User: Which surface does my 70-residue minibinder cover on this DUF5063 domain-containing protein from Gammaproteobacteria?

Target: MEVLTRPSPVSDAPCSELVSLVQRYCSLIESSTRGRLHWLPEVAVLLPRLHALIAPLSAAGLGAGHVPPVDLDARFELFSHLRRLLADRDAYWLEFDLASEGDEAMSGSLADDLTDIYCELKAGLCAYDEDPEWALAAWCAGYELHWSRHLLDAERHLSMLIADGRL

Starting binder: MTAARAKELVVELAQRAPDPALRRSLFLVYDALRRSRSAREILRAIEEVLDEYGGEAAELRARYDEAVAQ

Predicted structure:
């Protein structure tokens, strides 16, 4: 017994807000490639909101495994652009430091975080009109497997940039 | 050299790559090893890519050798 009139979860308010935030994030990253100023402060405000929406949906098991195609040339170009734009705001230390074992310091890159999040979200957004259930599932699966760590690292680093007055 | 420096080197080499396939291969090293704490692991992966591309990578190999010698 299938309920044919019940729309998918994508029509629920949390899913509609998620799609809106995904659209806004992708637009902000794209505007940085056009030389718009102040995109980064808007990203810093947006990422916690995106996190609040995606994490419960992913925990509810909406994700499905997917292997999106990767345009490595476009990804590298965006990464390189954001690295140049961020300059000395790009690099930070990762907090898995076990210095007592002689481990080398680990670093992260805000450009890397923002680019990886963008590529995951944009791939789903491009498919959204044709298959919104697939797009939602892909974002949730990618969050669980790939971009959740980037999101956490980016939020932490942006918070530190705000605290230091470097945003 | 540290793992952080090795990651910086792989990005530098990818940015200088004269060929898109070599650039993609170097970027994949960065992507796969972004959380590595081992400079040796990262440098070995760079060397494997440079060796695979041979003469096309000659200028990058020279830069690599210079960086490692420091």
């Amino acid at each position: 017994m299938e309920v044919l009139t019940r729309p998918s979860p994508v029509s629920d308010a949390p899913c509609s807000e998620l799609v809106s935030l995904v659209q806004r994030y992708c637009s902000l990253i794209e505007s940085s490639t056009r030389g718009r100023l102040h995109w980064l402060p808007e990203v810093a405000v947006l990422l916690p909101r995106l996190h609040a929406l995606i994490a419960p949906l992913s925990a509810a098991g909406l994700g499905a495994g997917h292997v999106p195609p990767v345009d490595l040339d476009a990804r590298f170009e965006l990464f390189s652009h954001l690295r140049r734009l961020l300059a000395d705001r790009d690099a930070y230390w990762l907090e898995f430091d076990l210095a007592s074992e002689g481990d080398e310091a680990m670093s992260g890159s805000l450009a890397d975080d923002l680019t990886d999040i963008y590529c995951e979200l944009k791939a789903g957004l491009c498919a959204y009109d044709e298959d919104p259930e697939w797009a939602l599932a892909a974002w949730c699966a990618g969050y669980e497997l790939h971009w959740s760590r980037h999101l956490l690292d980016a939020e932490r680093h942006l918070s530190m940039l705000i605290a230091d007055g470097r945003l | 050299m540290t793992a952080a420096r090795a990651k910086e080197l792989v990005v530098e080499l990818a940015q200088r790559a004269p060929d898109p396939a070599l650039r993609r291969s170097l970027f994949l090293v960065y992507d796969a090893l972004r959380r590595s704490r081992s400079a040796r692991e990262i440098l070995r992966a760079i060397e494997e890519v440079l060796d695979e591309y041979g003469g096309e990578a000659a200028e990058l190999r020279a830069r690599y050798d210079e960086a490692v010698a420091q």

Advisor: It covers a mostly helical surface, where the target's hydrophobic L72, F76 and F79 lie among the charged D73, R75, R83, D112 and D116. The binder meets it with its first two helices and the loop after them. All structures and outcomes here come from computation, with no experimental measurement behind them. Each mutant is compared with the parent, meaning the best design so far.

User: In that binder loop, R37 lies against the target's F96 and forms a salt bridge with its D103. What does R37G do?

Advisor: The mutant ranks lower. Glycine makes no lasting target contact, and the hydrogen bonds from binder A3 and K7 to target E104 and S107 also disappear. Losing the side chain and loosening the loop probably both contribute.

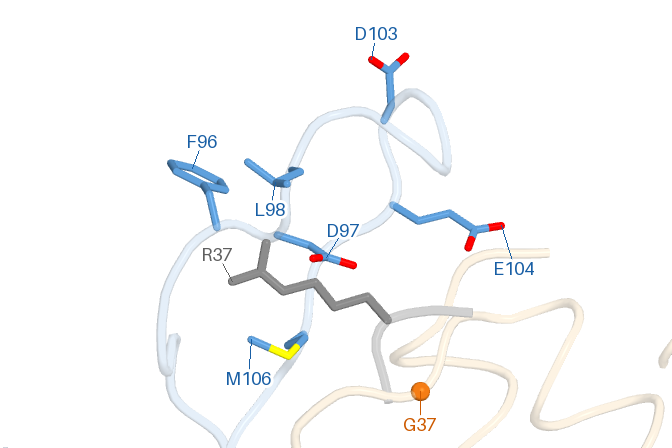
R37G, with the old side chain in gray, the new residue in orange and target residues, including F96, D103 and E104, in blue. In every panel, a dashed line is a polar contact in that particular model; the text follows the consensus of the predictions, so the two can differ.

User: L28, on binder helix 2, touches the target's L72. How does L28F fare?

Advisor: It is a poorer predicted binder. Its placement on the target is uncertain, so the idea that the ring is too bulky beside L72 remains a guess.

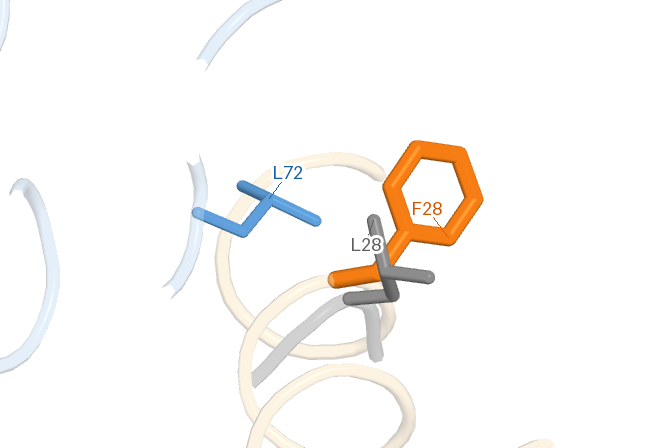
L28F beside target L72.

User: What about A3W on helix 1, where the alanine's backbone hydrogen-bonds to target E104?

Advisor: This ranks below the parent, and no reliable binding arrangement emerges. A backbone bond needs no large side chain, and tryptophan may crowd the neighboring target loop.

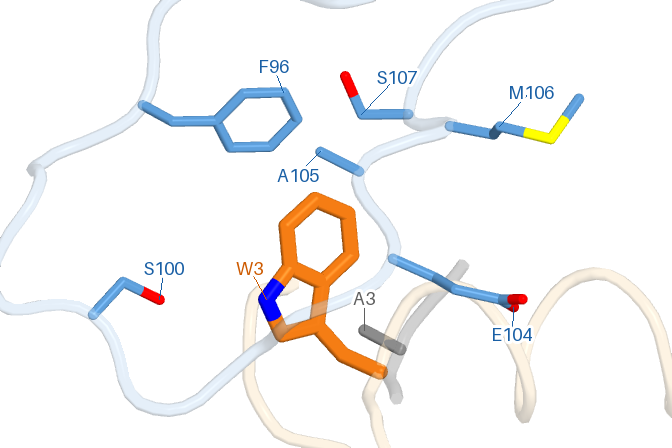
A3W with target F96, E104, M106 and S107.

User: V11, also on helix 1, nestles against target F79 and R83. What happens with V11L?

Advisor: The ranking drops. Leucine touches the same residues, so the contacts alone don't explain it, though the shorter valine may fit the space more comfortably.

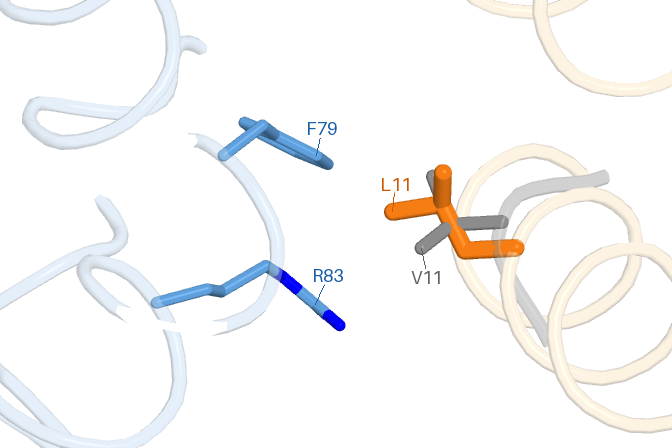
V11L with target F79 and R83.

User: A39 on helix 3 has no consistent contact with the target. How does A39Y compare?

Advisor: It makes a poorer predicted binder. Tyrosine finds no stable partner either, but the binder shifts and its A3 loses the backbone bond to target E104. The effect is presumably indirect.

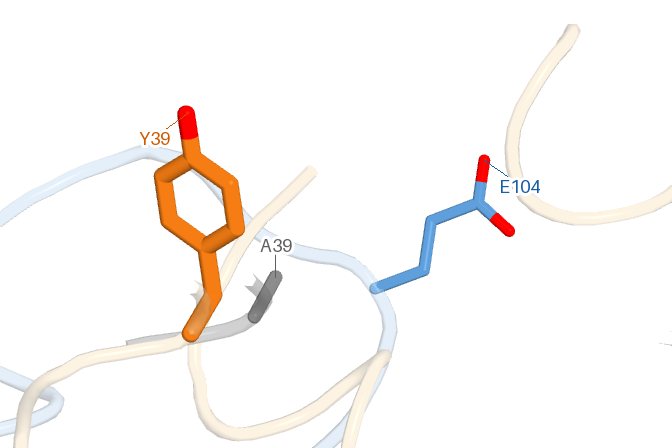
A39Y, shown with target E104.

User: F27 on helix 2 sits against target R75, F76 and F79. What does F27L do?

Advisor: The mutant ranks lower. Leucine touches only target L72, and the binder shifts: its V11 trades target F79 for F76, while its A3 and K7 switch to target S107 and D112, respectively. An aromatic ring seems to help seat the binder on this patch.

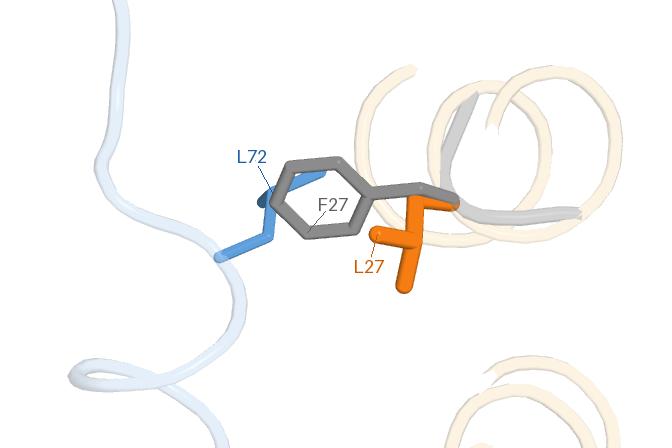
F27L near target L72, with the old binder laid onto the new pose.

User: Q15 on helix 1 rests on target F76. What about Q15E?

Advisor: It is a far better predicted binder and becomes the parent. Glutamate keeps the F76 contact, adding a hydrogen bond to target S80 and a salt bridge with target R83. The gain probably comes from placing a negative charge beside that arginine with almost no change in shape.

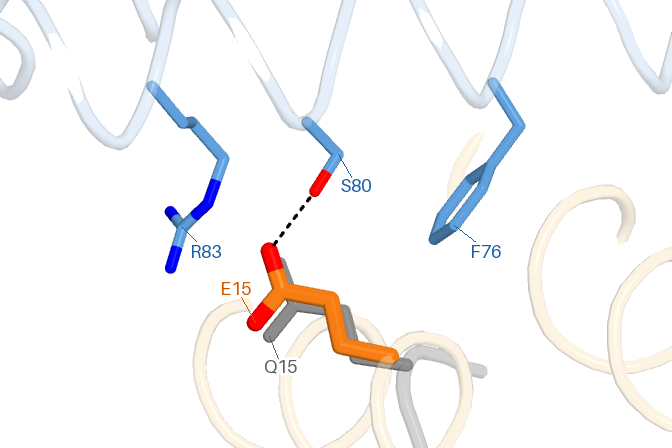
Q15E with target F76, S80 and R83.

User: R23 on helix 2 forms a salt bridge with target D73 and leans on F76. How does R23K do?

Advisor: It ranks far below the new parent. Lysine holds neither contact, and binder E15 and R24 lose their packing against target F76 and D73, respectively. Positive charge alone appears insufficient; arginine's longer reach and flat tip may let it engage the acid and the ring together.

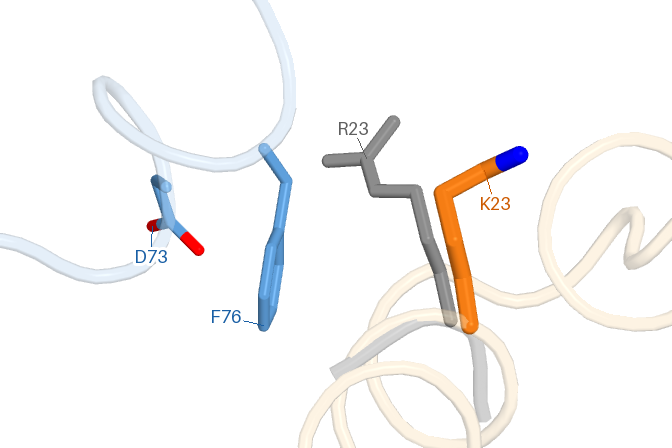
R23K with target D73 and F76.

User: And R23Y, replacing that same arginine against target D73 and F76?

Advisor: This is a far poorer predicted binder, with no trustworthy placement on the target. Tyrosine offers a flat surface without the charge, and lysine the reverse, which suggests that this position needs both.

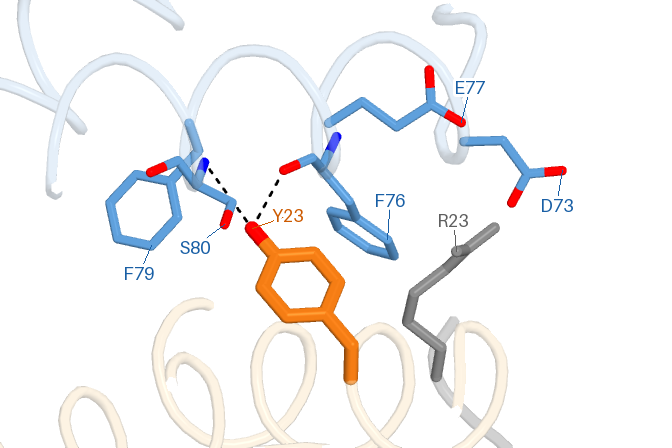
R23Y with target D73, F76 and their neighbors.

User: Y30 on helix 2 contacts target F79 and D112. What follows from Y30F?

Advisor: The ranking is essentially unchanged, and the parent keeps tyrosine. Phenylalanine makes the same contacts, so the ring probably matters more than its hydroxyl.

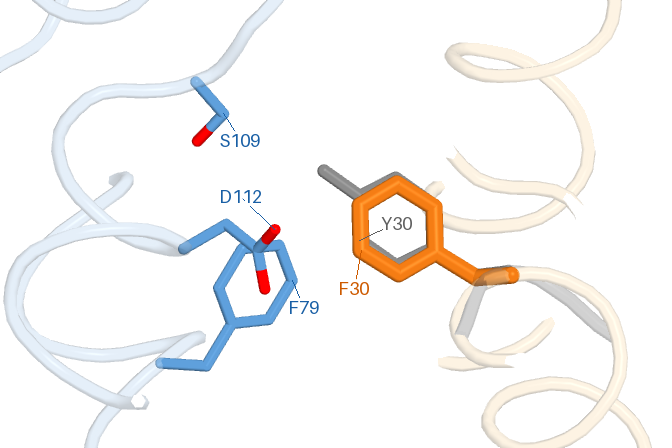
Y30F with target F79, S109 and D112.

User: Back at binder F27, against target R75, F76 and F79, what does F27Y do?

Advisor: It ranks higher, and the edit is carried forward. Tyrosine retains those contacts, reaches target L72 and hydrogen-bonds to R75, although binder R34 loses its salt bridge with target D116 and binder R35 its packing against target R149. Unlike leucine, tyrosine preserves the ring while adding a polar group, which likely suits this border between hydrophobic and charged surface.

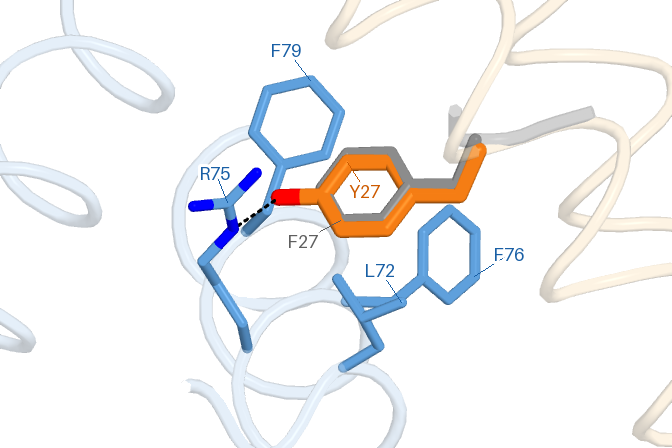
F27Y among target L72, R75, F76 and F79.

User: A62 on helix 4 has no regular target partner. How does A62R fare?

Advisor: It comes out about level and is not kept. The arginine also stays off the target. The contacts of binder R34 and R35 with target D116 and R149 return, without evident benefit.

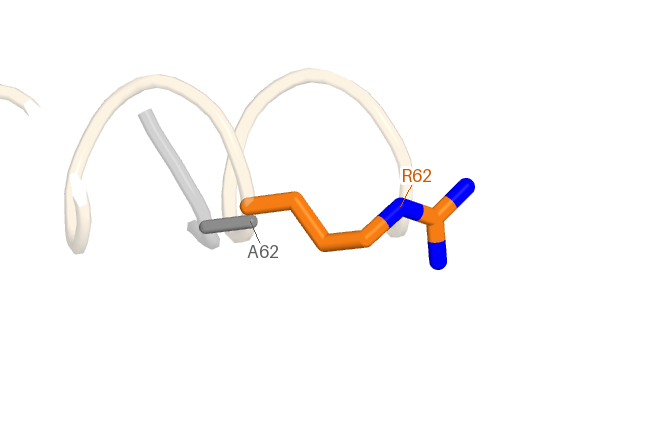
A62R, with no target residue close enough to draw.

User: In the parent, loop residue R34 pairs with target D112, touches H150 and sits near the like-charged R75. What about R34I?

Advisor: The result is a poorer predicted binder. It adopts a different pose, with isoleucine against target R75. Any relief from charge repulsion apparently fails to make up for the lost salt bridge and H150 contact.

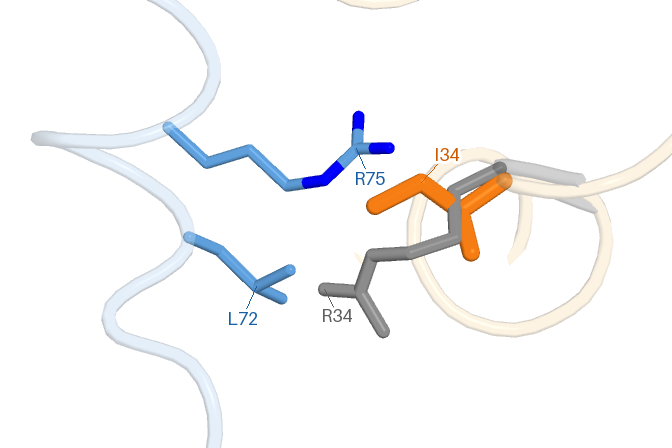
R34I near target L72 and R75, with the old binder laid onto the new pose.

User: I42 on helix 3 makes no sustained target contact. What does I42V change?

Advisor: The mutant ranks about the same, so isoleucine stays. Valine doesn't engage the target either, and the binder seems to tolerate the smaller side chain.

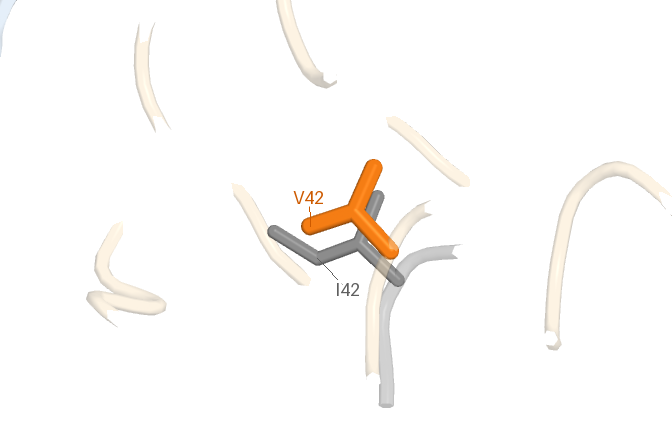
I42V, with no target residue within drawing distance.

User: K7 on helix 1 hydrogen-bonds to the backbone and side chain of target S107. How does K7L compare?

Advisor: There is little difference in rank, and lysine remains. Leucine only grazes S107, while binder R34 gains a hydrogen bond to target H150 and binder R35 gains contacts with target R149 and D153. Either these compensate or the S107 bonds contribute little.

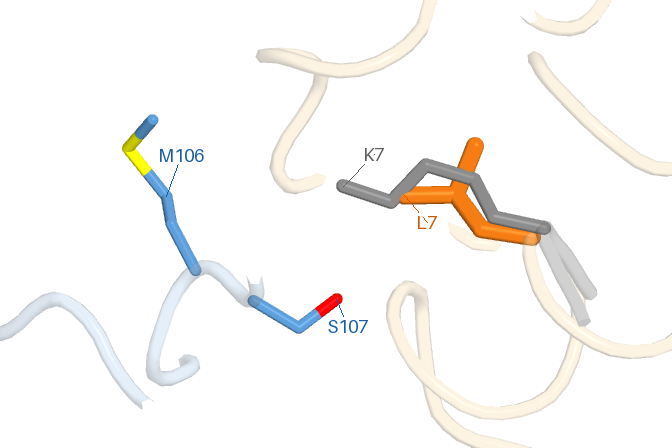
K7L with target M106 and S107.

User: T2, in the loop at the binder's start, just brushes target E104. What happens with T2R?

Advisor: It ranks lower. Arginine lies against E104 without forming a salt bridge, and binder R35 gains one with target D153. These added contacts don't account for the decline.

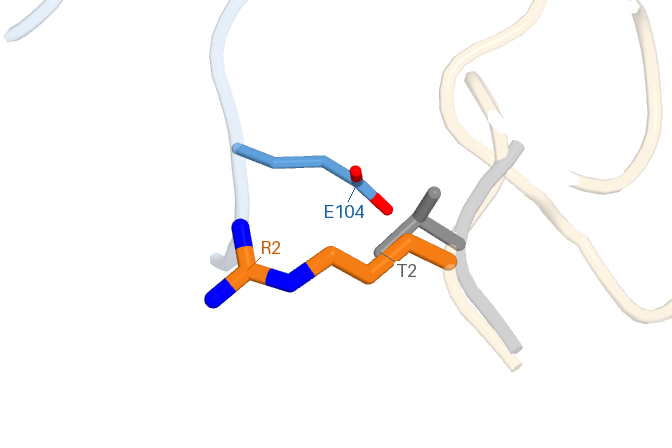
T2R beside target E104.

User: R24 on helix 2 lies along target L72 and D73, forming a salt bridge with the latter. What about R24I?

Advisor: The mutant ranks far lower and cannot be placed reliably on the target. A short, branched hydrocarbon cannot pair with D73, which plausibly explains the loss and agrees with the results at binder R23.

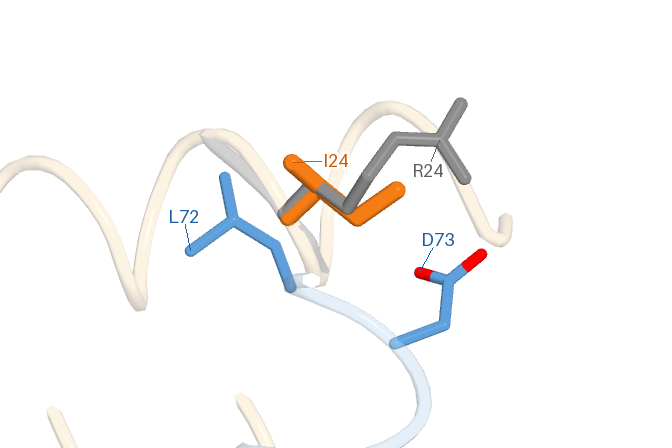
R24I near target L72 and D73, with the mutant laid onto the parent's pose.

User: Binder loop residue R35 touches target M106 and sits close to the positive R149. How does R35Q do?

Advisor: It is a comparable predicted binder, and the parent stands. Glutamine touches both M106 and R149, suggesting that a positive charge is dispensable here.

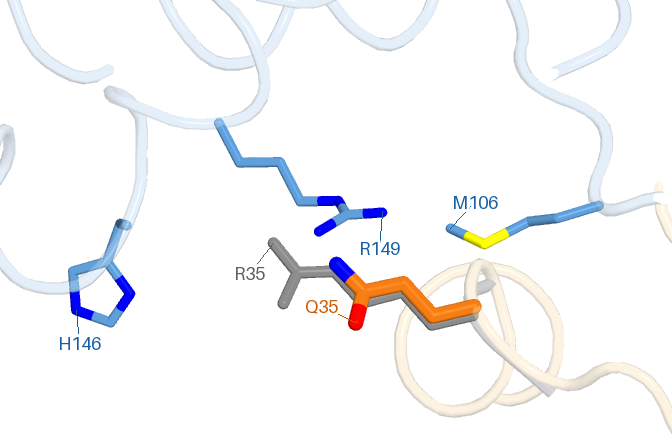
R35Q with target M106, H146 and R149.

User: D31 on helix 2 forms a salt bridge with target R75. What does D31L do?

Advisor: It ranks higher and becomes the parent. Leucine rests against R75, while binder R34 leaves target H150, settles against D112 and regains its salt bridge with D116. Leucine may suit the hydrocarbon stem of R75, and removing a negative charge near the target's aspartates may free R34 to engage them.

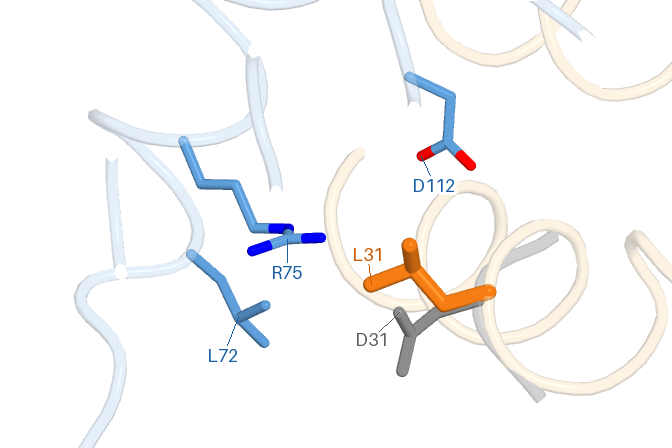
D31L with target L72, R75 and D112.

User: Which design is best overall?

Advisor: The one carrying Q15E, F27Y and D31L. It ranks far higher than the start, and its interface is predicted with confidence.

Final binder: MTAARAKELVVELAERAPDPALRRSLYLVYLALRRSRSAREILRAIEEVLDEYGGEAAELRARYDEAVAQ

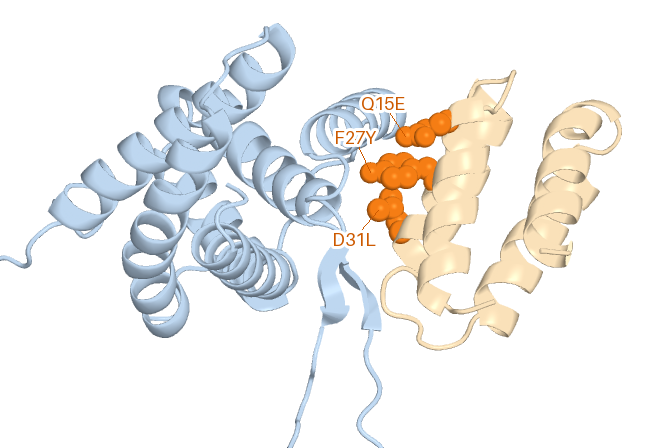
The whole final complex, with the target in pale blue, the binder in pale orange and the side chains that differ from the start as orange spheres.

User: What does this target want from a binder?

Advisor: The predictions favor aromatic cover over the target's hydrophobic patch, with matched charges around it. At binder position 27, tyrosine does best of the residues tried, spanning target L72, F76 and F79 while hydrogen-bonding to R75. Position 30 accepts tyrosine or phenylalanine, and position 31 does better with leucine than with aspartate.

Around that center, they favor glutamate at binder position 15, facing target S80 and R83, and arginines at 23 and 24, facing target D73. These positions produce the largest changes in rank. Arginine is also preferred in the binder's loop at 34, near target D112 and D116, and at 37, against target F96. Binder positions 7, 35, 42 and 62 tolerate the edits tried.

The predictions argue against replacing the arginines at 23, 24, 34 and 37, even with lysine at 23, and against removing the ring at 27. They also disfavor the larger side chains tried at binder positions 2, 3, 11, 28 and 39.